# Reading a minibinder's interface with PilT, one mutation at a time

A tryptophan on a helix of the bacterial twitching motility protein PilT was the landmark of this binding site. Its broad indole ring offered a nonpolar surface amid arginines and small polar side chains. A 92-residue minibinder approached the site with two helices.

Target sequence: MSGLTYDTGALIAAEANDRLLWSLHSAALTHGIVPTVPAGVLGEVWRGGPQHNLSRALKGCRIEPLVESRARAIGVLAASSGLDDTVDLAVTEGALRRGDAVVTSNRSDIELAAGGQRIVIHDV

Starting binder sequence: SFKKLVKALEAGLDAMFEIADDSDDENIDDAFNKAMDVYFELVEPFSKYLQDGENPVKTAKKLKKDVKKKVAEAFKDALLVPIDALLDEAEQ

Predicted complex (target, then binder):
């Protein structure tokens, strides 16, 4: 089982108790996988709490900060893909670098950000 | 085996969702959320145990026992559903 990167739609699904998301999250943890959440994704969903289901999901995840090296890599991907959504680009850049599958509710945005590069997607 | 334990955990989680989906009890959402908290509190450290190189068979047995006991207690308090029977059946 590959690593996982969660986008905003995945965390919204976690808040909504989506069965497919929680089944995948459980499978990841039982296979020794800690899903990655880019910090920008966290910024899109966190509203100061309490957000009980979101907090539960995040306890099993690693938050990836947007440091300079990541921001520069995101900029390179933006240039090649023609997109400028920094969060979608961060999700896609990180997943490509780690060999992760992306968990998303918006496959087309992730595919566009990947710019023809192969990326595995789990739809939620 | 480890694969059987993972399948039993998956079946247990599926059973929690089926119980929640099938119930008309006005408290079902609270009971489900409590059971989910218990389930993931037990499962989250499991990935660390596997990465730390503990004996996989020993680690799996501990996880199964802890999940069965604590999830059943959570449902007992909120919904009175014998979730542990479903986890045992899925292991077959």
């Amino acid at each position: 089982m590959s690593g996982l990167t969660y986008d905003t739609g995945a965390l919204i699904a976690a808040e909504a108790n989506d069965r497919l998301l929680w089944s995948l999250h459980s499978a990841a943890l039982t296979h020794g996988i800690v899903p990655t959440v880019p910090a920008g994704v966290l910024g899109e969903v966190w509203r100061g709490g309490p957000q009980h289901n979101l907090s539960r999901a995040l306890k099993g995840c690693r938050i990836e900060p947007l440091v300079e090296s990541r921001a520069r890599a995101i900029g390179v991907l933006a240039a090649s893909s023609g997109l400028d959504d920094t969060v979608d680009l961060a999700v896609t850049e990180g997943a490509l670098r780690r060999g992760d599958a992306v968990v998303t509710s918006n496959r087309s945005d992730i595919e566009l950000a990947a710019g023809g590069q192969r990326i595995v997607i789990h739809d939620v | 085996s480890f694969k059987k334990l993972v399948k039993a955990l998956e079946a247990g989680l599926d059973a929690m969702f089926e119980i929640a989906d099938d119930s008309d009890d006005e408290n079902i959402d609270d009971a489900f959320n409590k059971a989910m908290d218990v389930y993931f509190e037990l499962v989250e450290p499991f990935s660390k145990y596997l990465q730390d190189g503990e004996n996989p068979v020993k680690t799996a047995k501990k996880l199964k026992k802890d999940v069965k006991k604590k999830v059943a207690e959570a449902f007992k308090d909120a919904l009175l559903v014998p979730i542990d029977a479903l986890l045992d059946e899925a292991e077959q």

All structures and all shifts in binding described here came from computation, with no experimental measurement behind them.

In the starting model, binder helix 1 placed Phe17 against the target's Trp22 and Arg19, while binder Asp14 and Glu18 formed salt bridges with that arginine. From helix 2, binder Met36 and Phe40 also met target Trp22, and binder Asp37 paired with target Arg56. Each variant was made from, and compared with, the best design so far, called the template.

## 1. F32Y

F32Y ranked far lower than the starting design, which remained the template. Binder Phe32, in helix 2, had rested against Asn17 in a target loop. Tyrosine added only a hydroxyl, which may have been hard to accommodate there, but the variant gave no reliable binding pose in which to check.

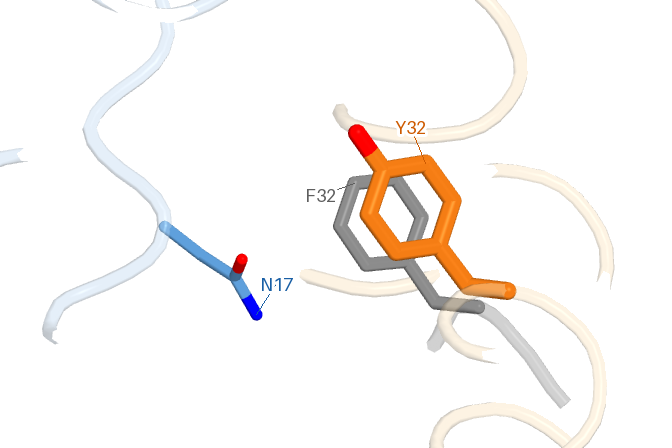
F32Y is overlaid on the template's pose, with the old side chain in gray, the new one in orange and target Asn17 in blue. Only one of the repeated predictions is pictured each time, with dashes for its possible hydrogen bonds; the text follows the consensus of the predictions, so the two can differ.

## 2. D37K

With D37K, the modelled interface deteriorated sharply. Binder Asp37 had formed a salt bridge with target Arg56, and the lysine variant could not be placed with confidence. Reversing the charge probably turned an attraction into a repulsion, and the template kept its aspartate.

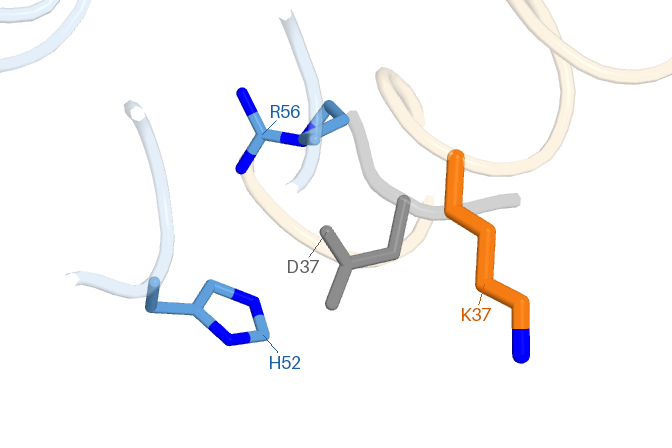
D37K is superimposed on the template's pose beside target His52 and Arg56.

## 3. F17Y

F17Y left the ranking about level and was not adopted. Like phenylalanine, binder Tyr17 lay against target Arg19 and Trp22, and it added a hydrogen bond to the backbone of target Asn17. Elsewhere, binder Ser47 gained a backbone hydrogen bond with target Leu29, and binder Leu50 met target His31. The retained aromatic ring appeared sufficient, since the extra contacts brought no clear predicted benefit.

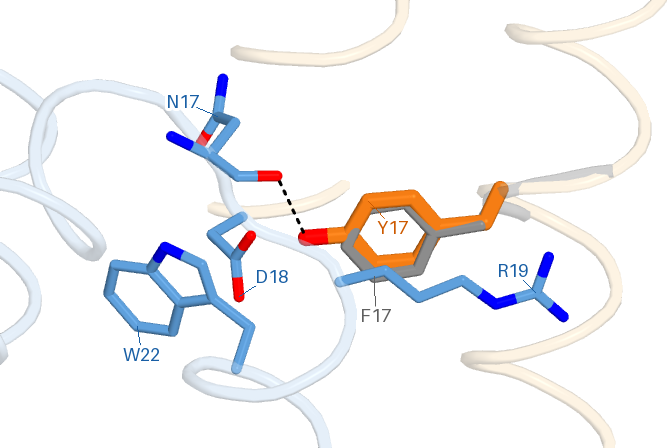
F17Y is shown with target Asn17, Asp18, Arg19 and Trp22.

## 4. F40S

The F40S variant ranked much lower and was discarded. Binder Phe40 had reached from helix 2 into a patch formed by target Trp22, His25, Ser26, Leu29 and Arg56. With serine, no dependable pose emerged. So small and polar a side chain presumably left the middle of the interface unfilled.

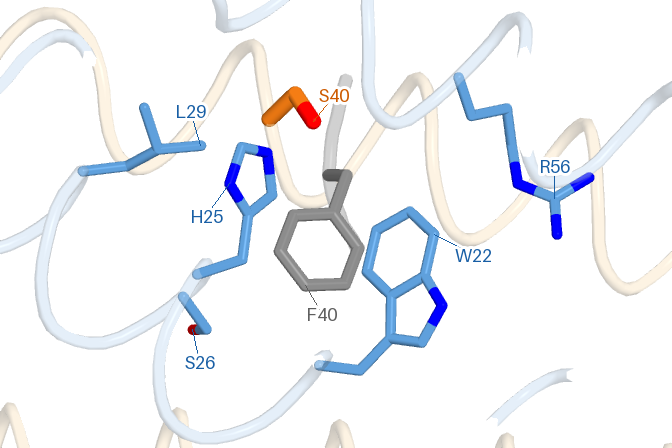
F40S appears among target Trp22, His25, Ser26, Leu29 and Arg56.

## 5. D21Y

A large deterioration of the modelled interface followed D21Y, so the template stood. Binder Asp21, in helix 1, had only grazed target Arg19, yet the variant's placement became uncertain. That faint contact did not explain the loss, although removing a negative charge near the arginine or adding a bulky ring could have contributed.

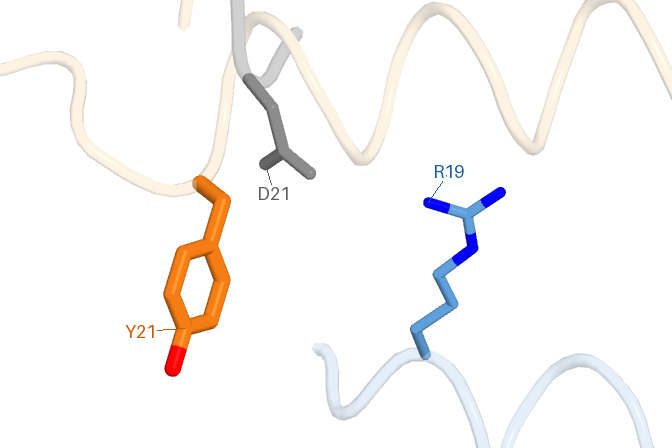
D21Y is laid onto the template's pose near target Arg19.

## 6. F17M

F17M ranked lower and was not kept. Binder Met17 still touched target Arg19, but it met target Ser23 instead of Trp22, and binder Asp14 lost its salt bridge to the arginine. Given that tyrosine had been tolerated, a flat ring seemed better suited than a flexible chain to spanning the arginine and the indole.

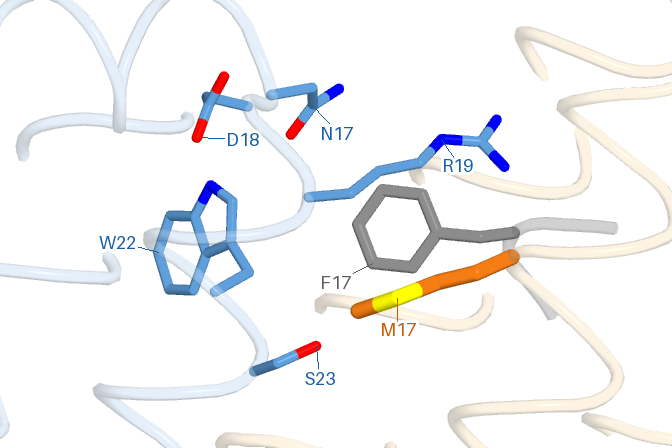
F17M is drawn with target Asn17, Asp18, Arg19, Trp22 and Ser23.

## 7. D37W

The modelled interface deteriorated greatly with D37W, which was set aside. Tryptophan could not reproduce the salt bridge from binder Asp37 to target Arg56, and no trustworthy pose was found. Aromatic rings can stack on arginine, but that possibility apparently did not make up for the missing carboxylate.

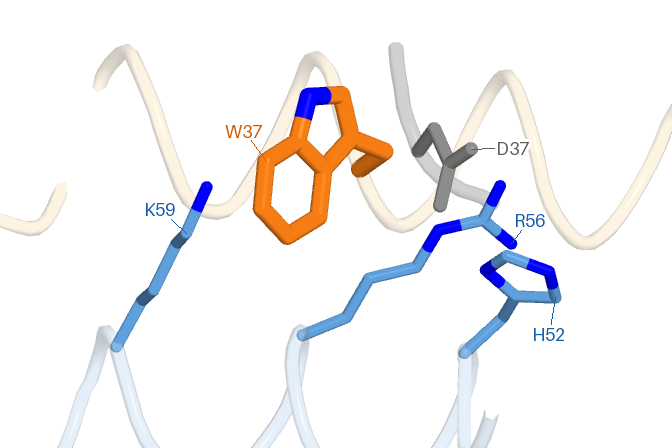
D37W is shown alongside target His52, Arg56 and Lys59.

## 8. D14S

D14S ranked far below the template and was dropped. Binder Asp14 had held target Arg19 through both a salt bridge and a backbone hydrogen bond, whereas the serine variant had no well-defined pose. Serine can form hydrogen bonds but is shorter and uncharged, suggesting that the ion pair mattered even with binder Glu18 still present.

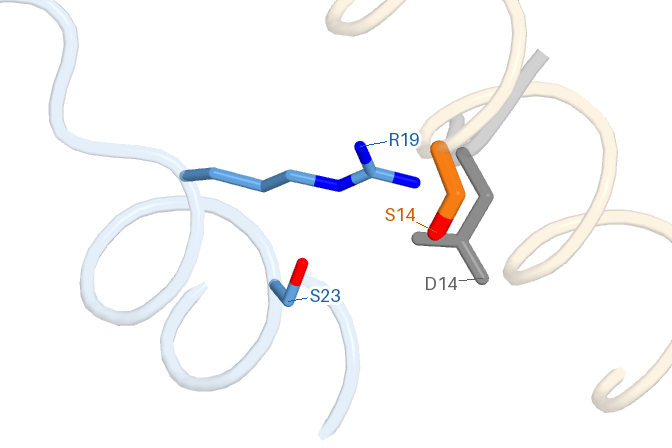
D14S is overlaid on the template's pose next to target Arg19 and Ser23.

## 9. L13Q

After L13Q, the modelled interface deteriorated markedly, and leucine was retained. Binder Leu13, in helix 1, had only brushed target Trp22, Ser23 and Ser26. Glutamine made hydrogen bonds to target Ser26 and the backbone of target Trp22, so the contacts alone did not account for the result. Burying an amide may have cost more than those bonds repaid, or leucine may have supported the binder's own fold.

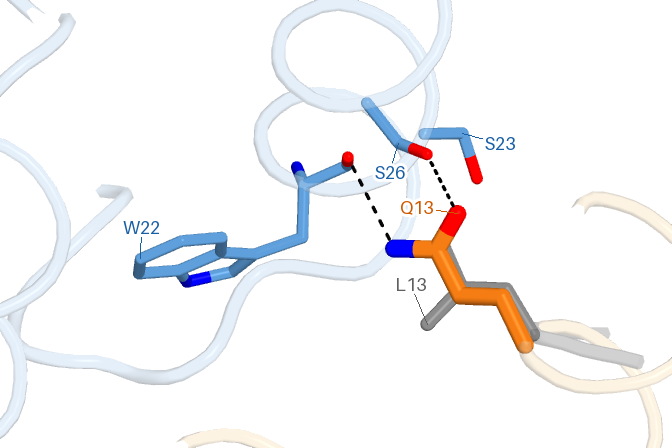
L13Q is seen with target Trp22, Ser23 and Ser26.

## 10. V43A

V43A ranked far lower, leaving the template unchanged. In binder helix 2, alanine still touched target Leu29, as valine had. Farther along, binder Ser47 lost contact with target Gly32 and hydrogen-bonded to the backbone of target Ile33, while binder Gln51 reached target Val34. Valine's branched side chain may have provided a snugger fit, without which this stretch of helix settled differently.

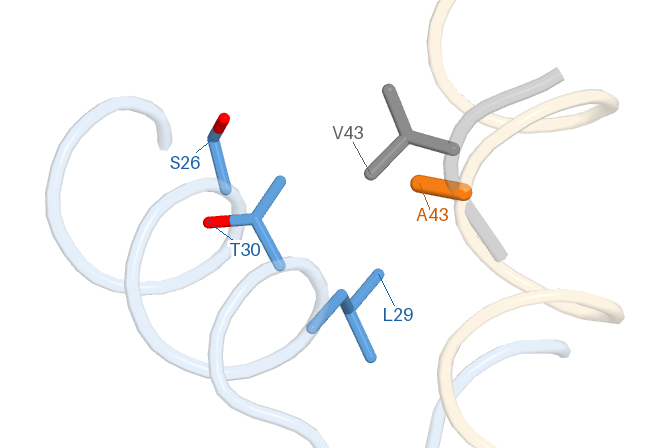
V43A is pictured with target Ser26, Leu29 and Thr30.

## 11. D37E

D37E made the modelled interface deteriorate severely and was not carried forward. Glutamate preserved the charge that binder Asp37 had offered target Arg56, yet the complex could not be modelled confidently. Together with the lysine and tryptophan results, this implied that the position needed aspartate's short reach as well as its charge.

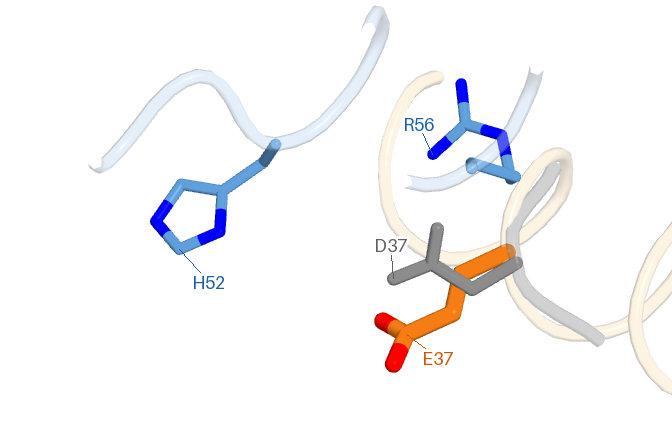
D37E is displayed beside target His52 and Arg56.

## 12. N33S

N33S ranked about the same as the template, which kept asparagine. Binder Asn33, in helix 2, had hydrogen-bonded to target Asn17, whereas serine only skimmed target His52 and Arg56. Binder Phe32 also lost its contact with target Asn17. These links to the target loop therefore seemed dispensable, so their loss alone was unlikely to explain the earlier F32Y result.

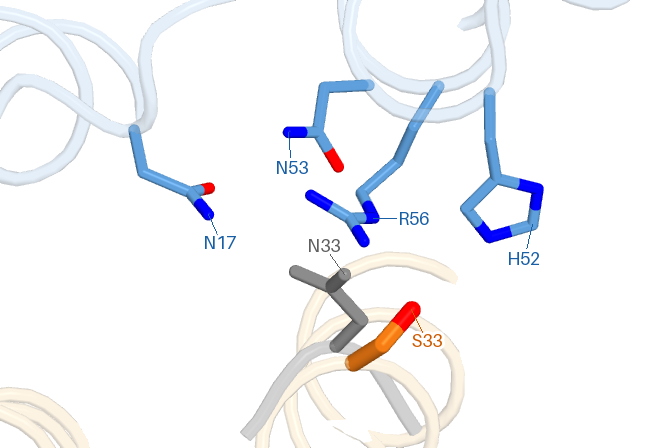
N33S is shown with target Asn17, His52, Asn53 and Arg56.

## 13. E44Q

E44Q ranked higher and became the template. Binder Glu44, in helix 2, had leaned on target Lys59 without forming a salt bridge. Glutamine kept that contact, hydrogen-bonded to the lysine's backbone and also touched target Gly60. An amide can donate a hydrogen bond where a carboxylate cannot, but the benefit may equally have come from removing a charge that was poorly paired at the interface.

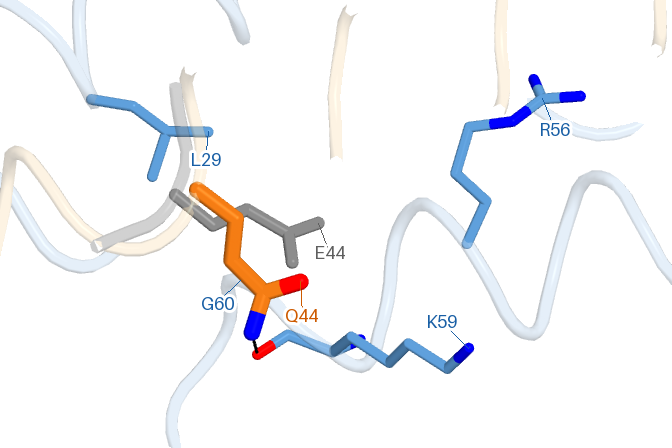
E44Q is drawn with target Leu29, Arg56, Lys59 and Gly60.

## 14. D37W

On the template carrying Gln44, D37W ranked far lower and was again rejected. The salt bridge between binder Asp37 and target Arg56 was no longer possible, and the pose was once more unresolved. The change at binder position 44 had evidently not relaxed the preference for a short acidic side chain here.

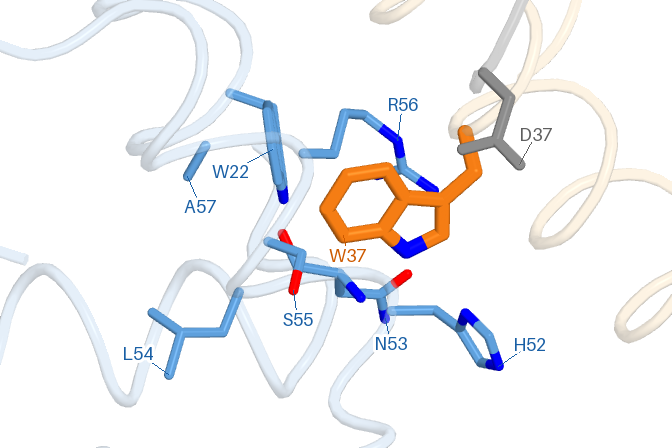
D37W is superimposed on the template's pose among target residues including Trp22, His52 and Arg56.

## 15. Q44P

With Q44P, the modelled interface improved greatly, and this variant became the template. Binder Pro44 gave up glutamine's contacts with target Lys59 and Gly60 and made no persistent ones of its own. Instead, binder Ser47 settled against target Thr30 and hydrogen-bonded to the backbones of target Leu29 and Thr30. Binder Phe46 left target Thr30, and binder Gln51 lost its hydrogen bond to the backbone of target Gly32.

Proline lacks a backbone NH and often bends a helix, so it may have acted indirectly by repositioning the next turn. Like glutamine, it also lacked the original negative charge.

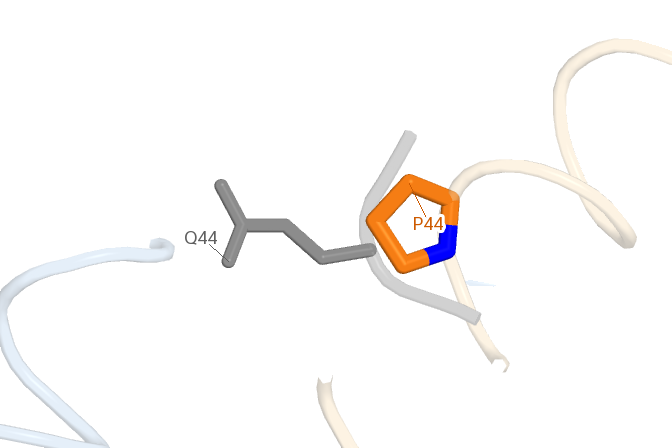
Q44P is shown with the previous binder laid onto the new pose and no target residue near enough to be drawn.

## 16. F17Q

F17Q ranked much lower than the Pro44 template and was not retained. Binder Phe17 had covered target Arg19 and Trp22, but with glutamine no convincing pose remained. The series at this position suggested a need for a broad, largely nonpolar face: tyrosine preserved it, methionine supplied it in part, and a polar amide did not.

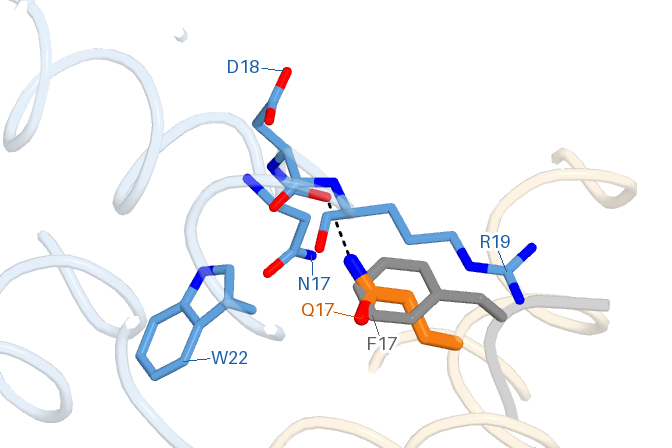
F17Q appears with target Asn17, Asp18, Arg19 and Trp22.

## What PilT wanted from a binder

The best design overall came from variant 15. It differed from the start only by E44P, reached by way of glutamine, and it ranked far higher than the start, with a confidently predicted interface.

Final binder sequence: SFKKLVKALEAGLDAMFEIADDSDDENIDDAFNKAMDVYFELVPPFSKYLQDGENPVKTAKKLKKDVKKKVAEAFKDALLVPIDALLDEAEQ

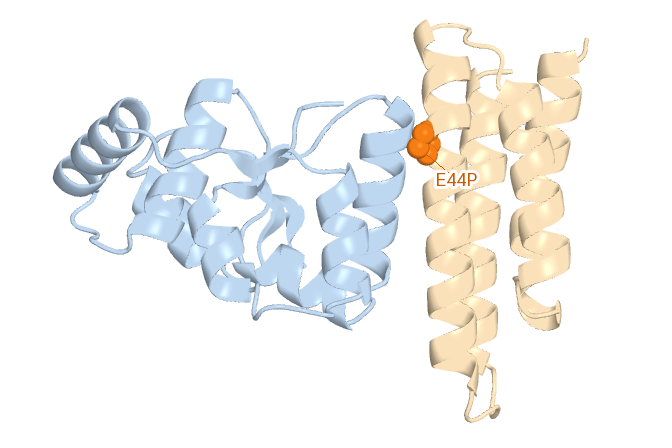
The whole final complex is shown with the target in pale blue, the binder in pale orange and the E44P side chain as orange spheres.

The predictions favored a nonpolar center around target Trp22, with an aromatic ring at binder position 17 and the bulk of binder Phe40, accompanied by Met36. They also preferred binder Val43 to alanine against target Leu29. Acidic residues flanked this center: binder Asp14 and Glu18 paired with target Arg19, while binder Asp37 paired with target Arg56 and hydrogen-bonded to target His52. Binder Tyr39 added a hydrogen bond to target Ser26, although it, like binder Glu18 and Met36, was never varied.

At binder position 44, the predictions favored glutamine over glutamate and proline most of all, with binder Ser47 then engaging the target backbone. Binder position 33 tolerated serine. The models disfavored polar replacements for binder Leu13 and Phe40, loss of the ring at 17, serine at 14, tyrosine at 21 or 32, and every substitute tried for Asp37, even glutamate. Above all, they favored preserving the nonpolar fit and the arginine pairings, since an added hydrogen bond was by itself a poor guide to predicted binding.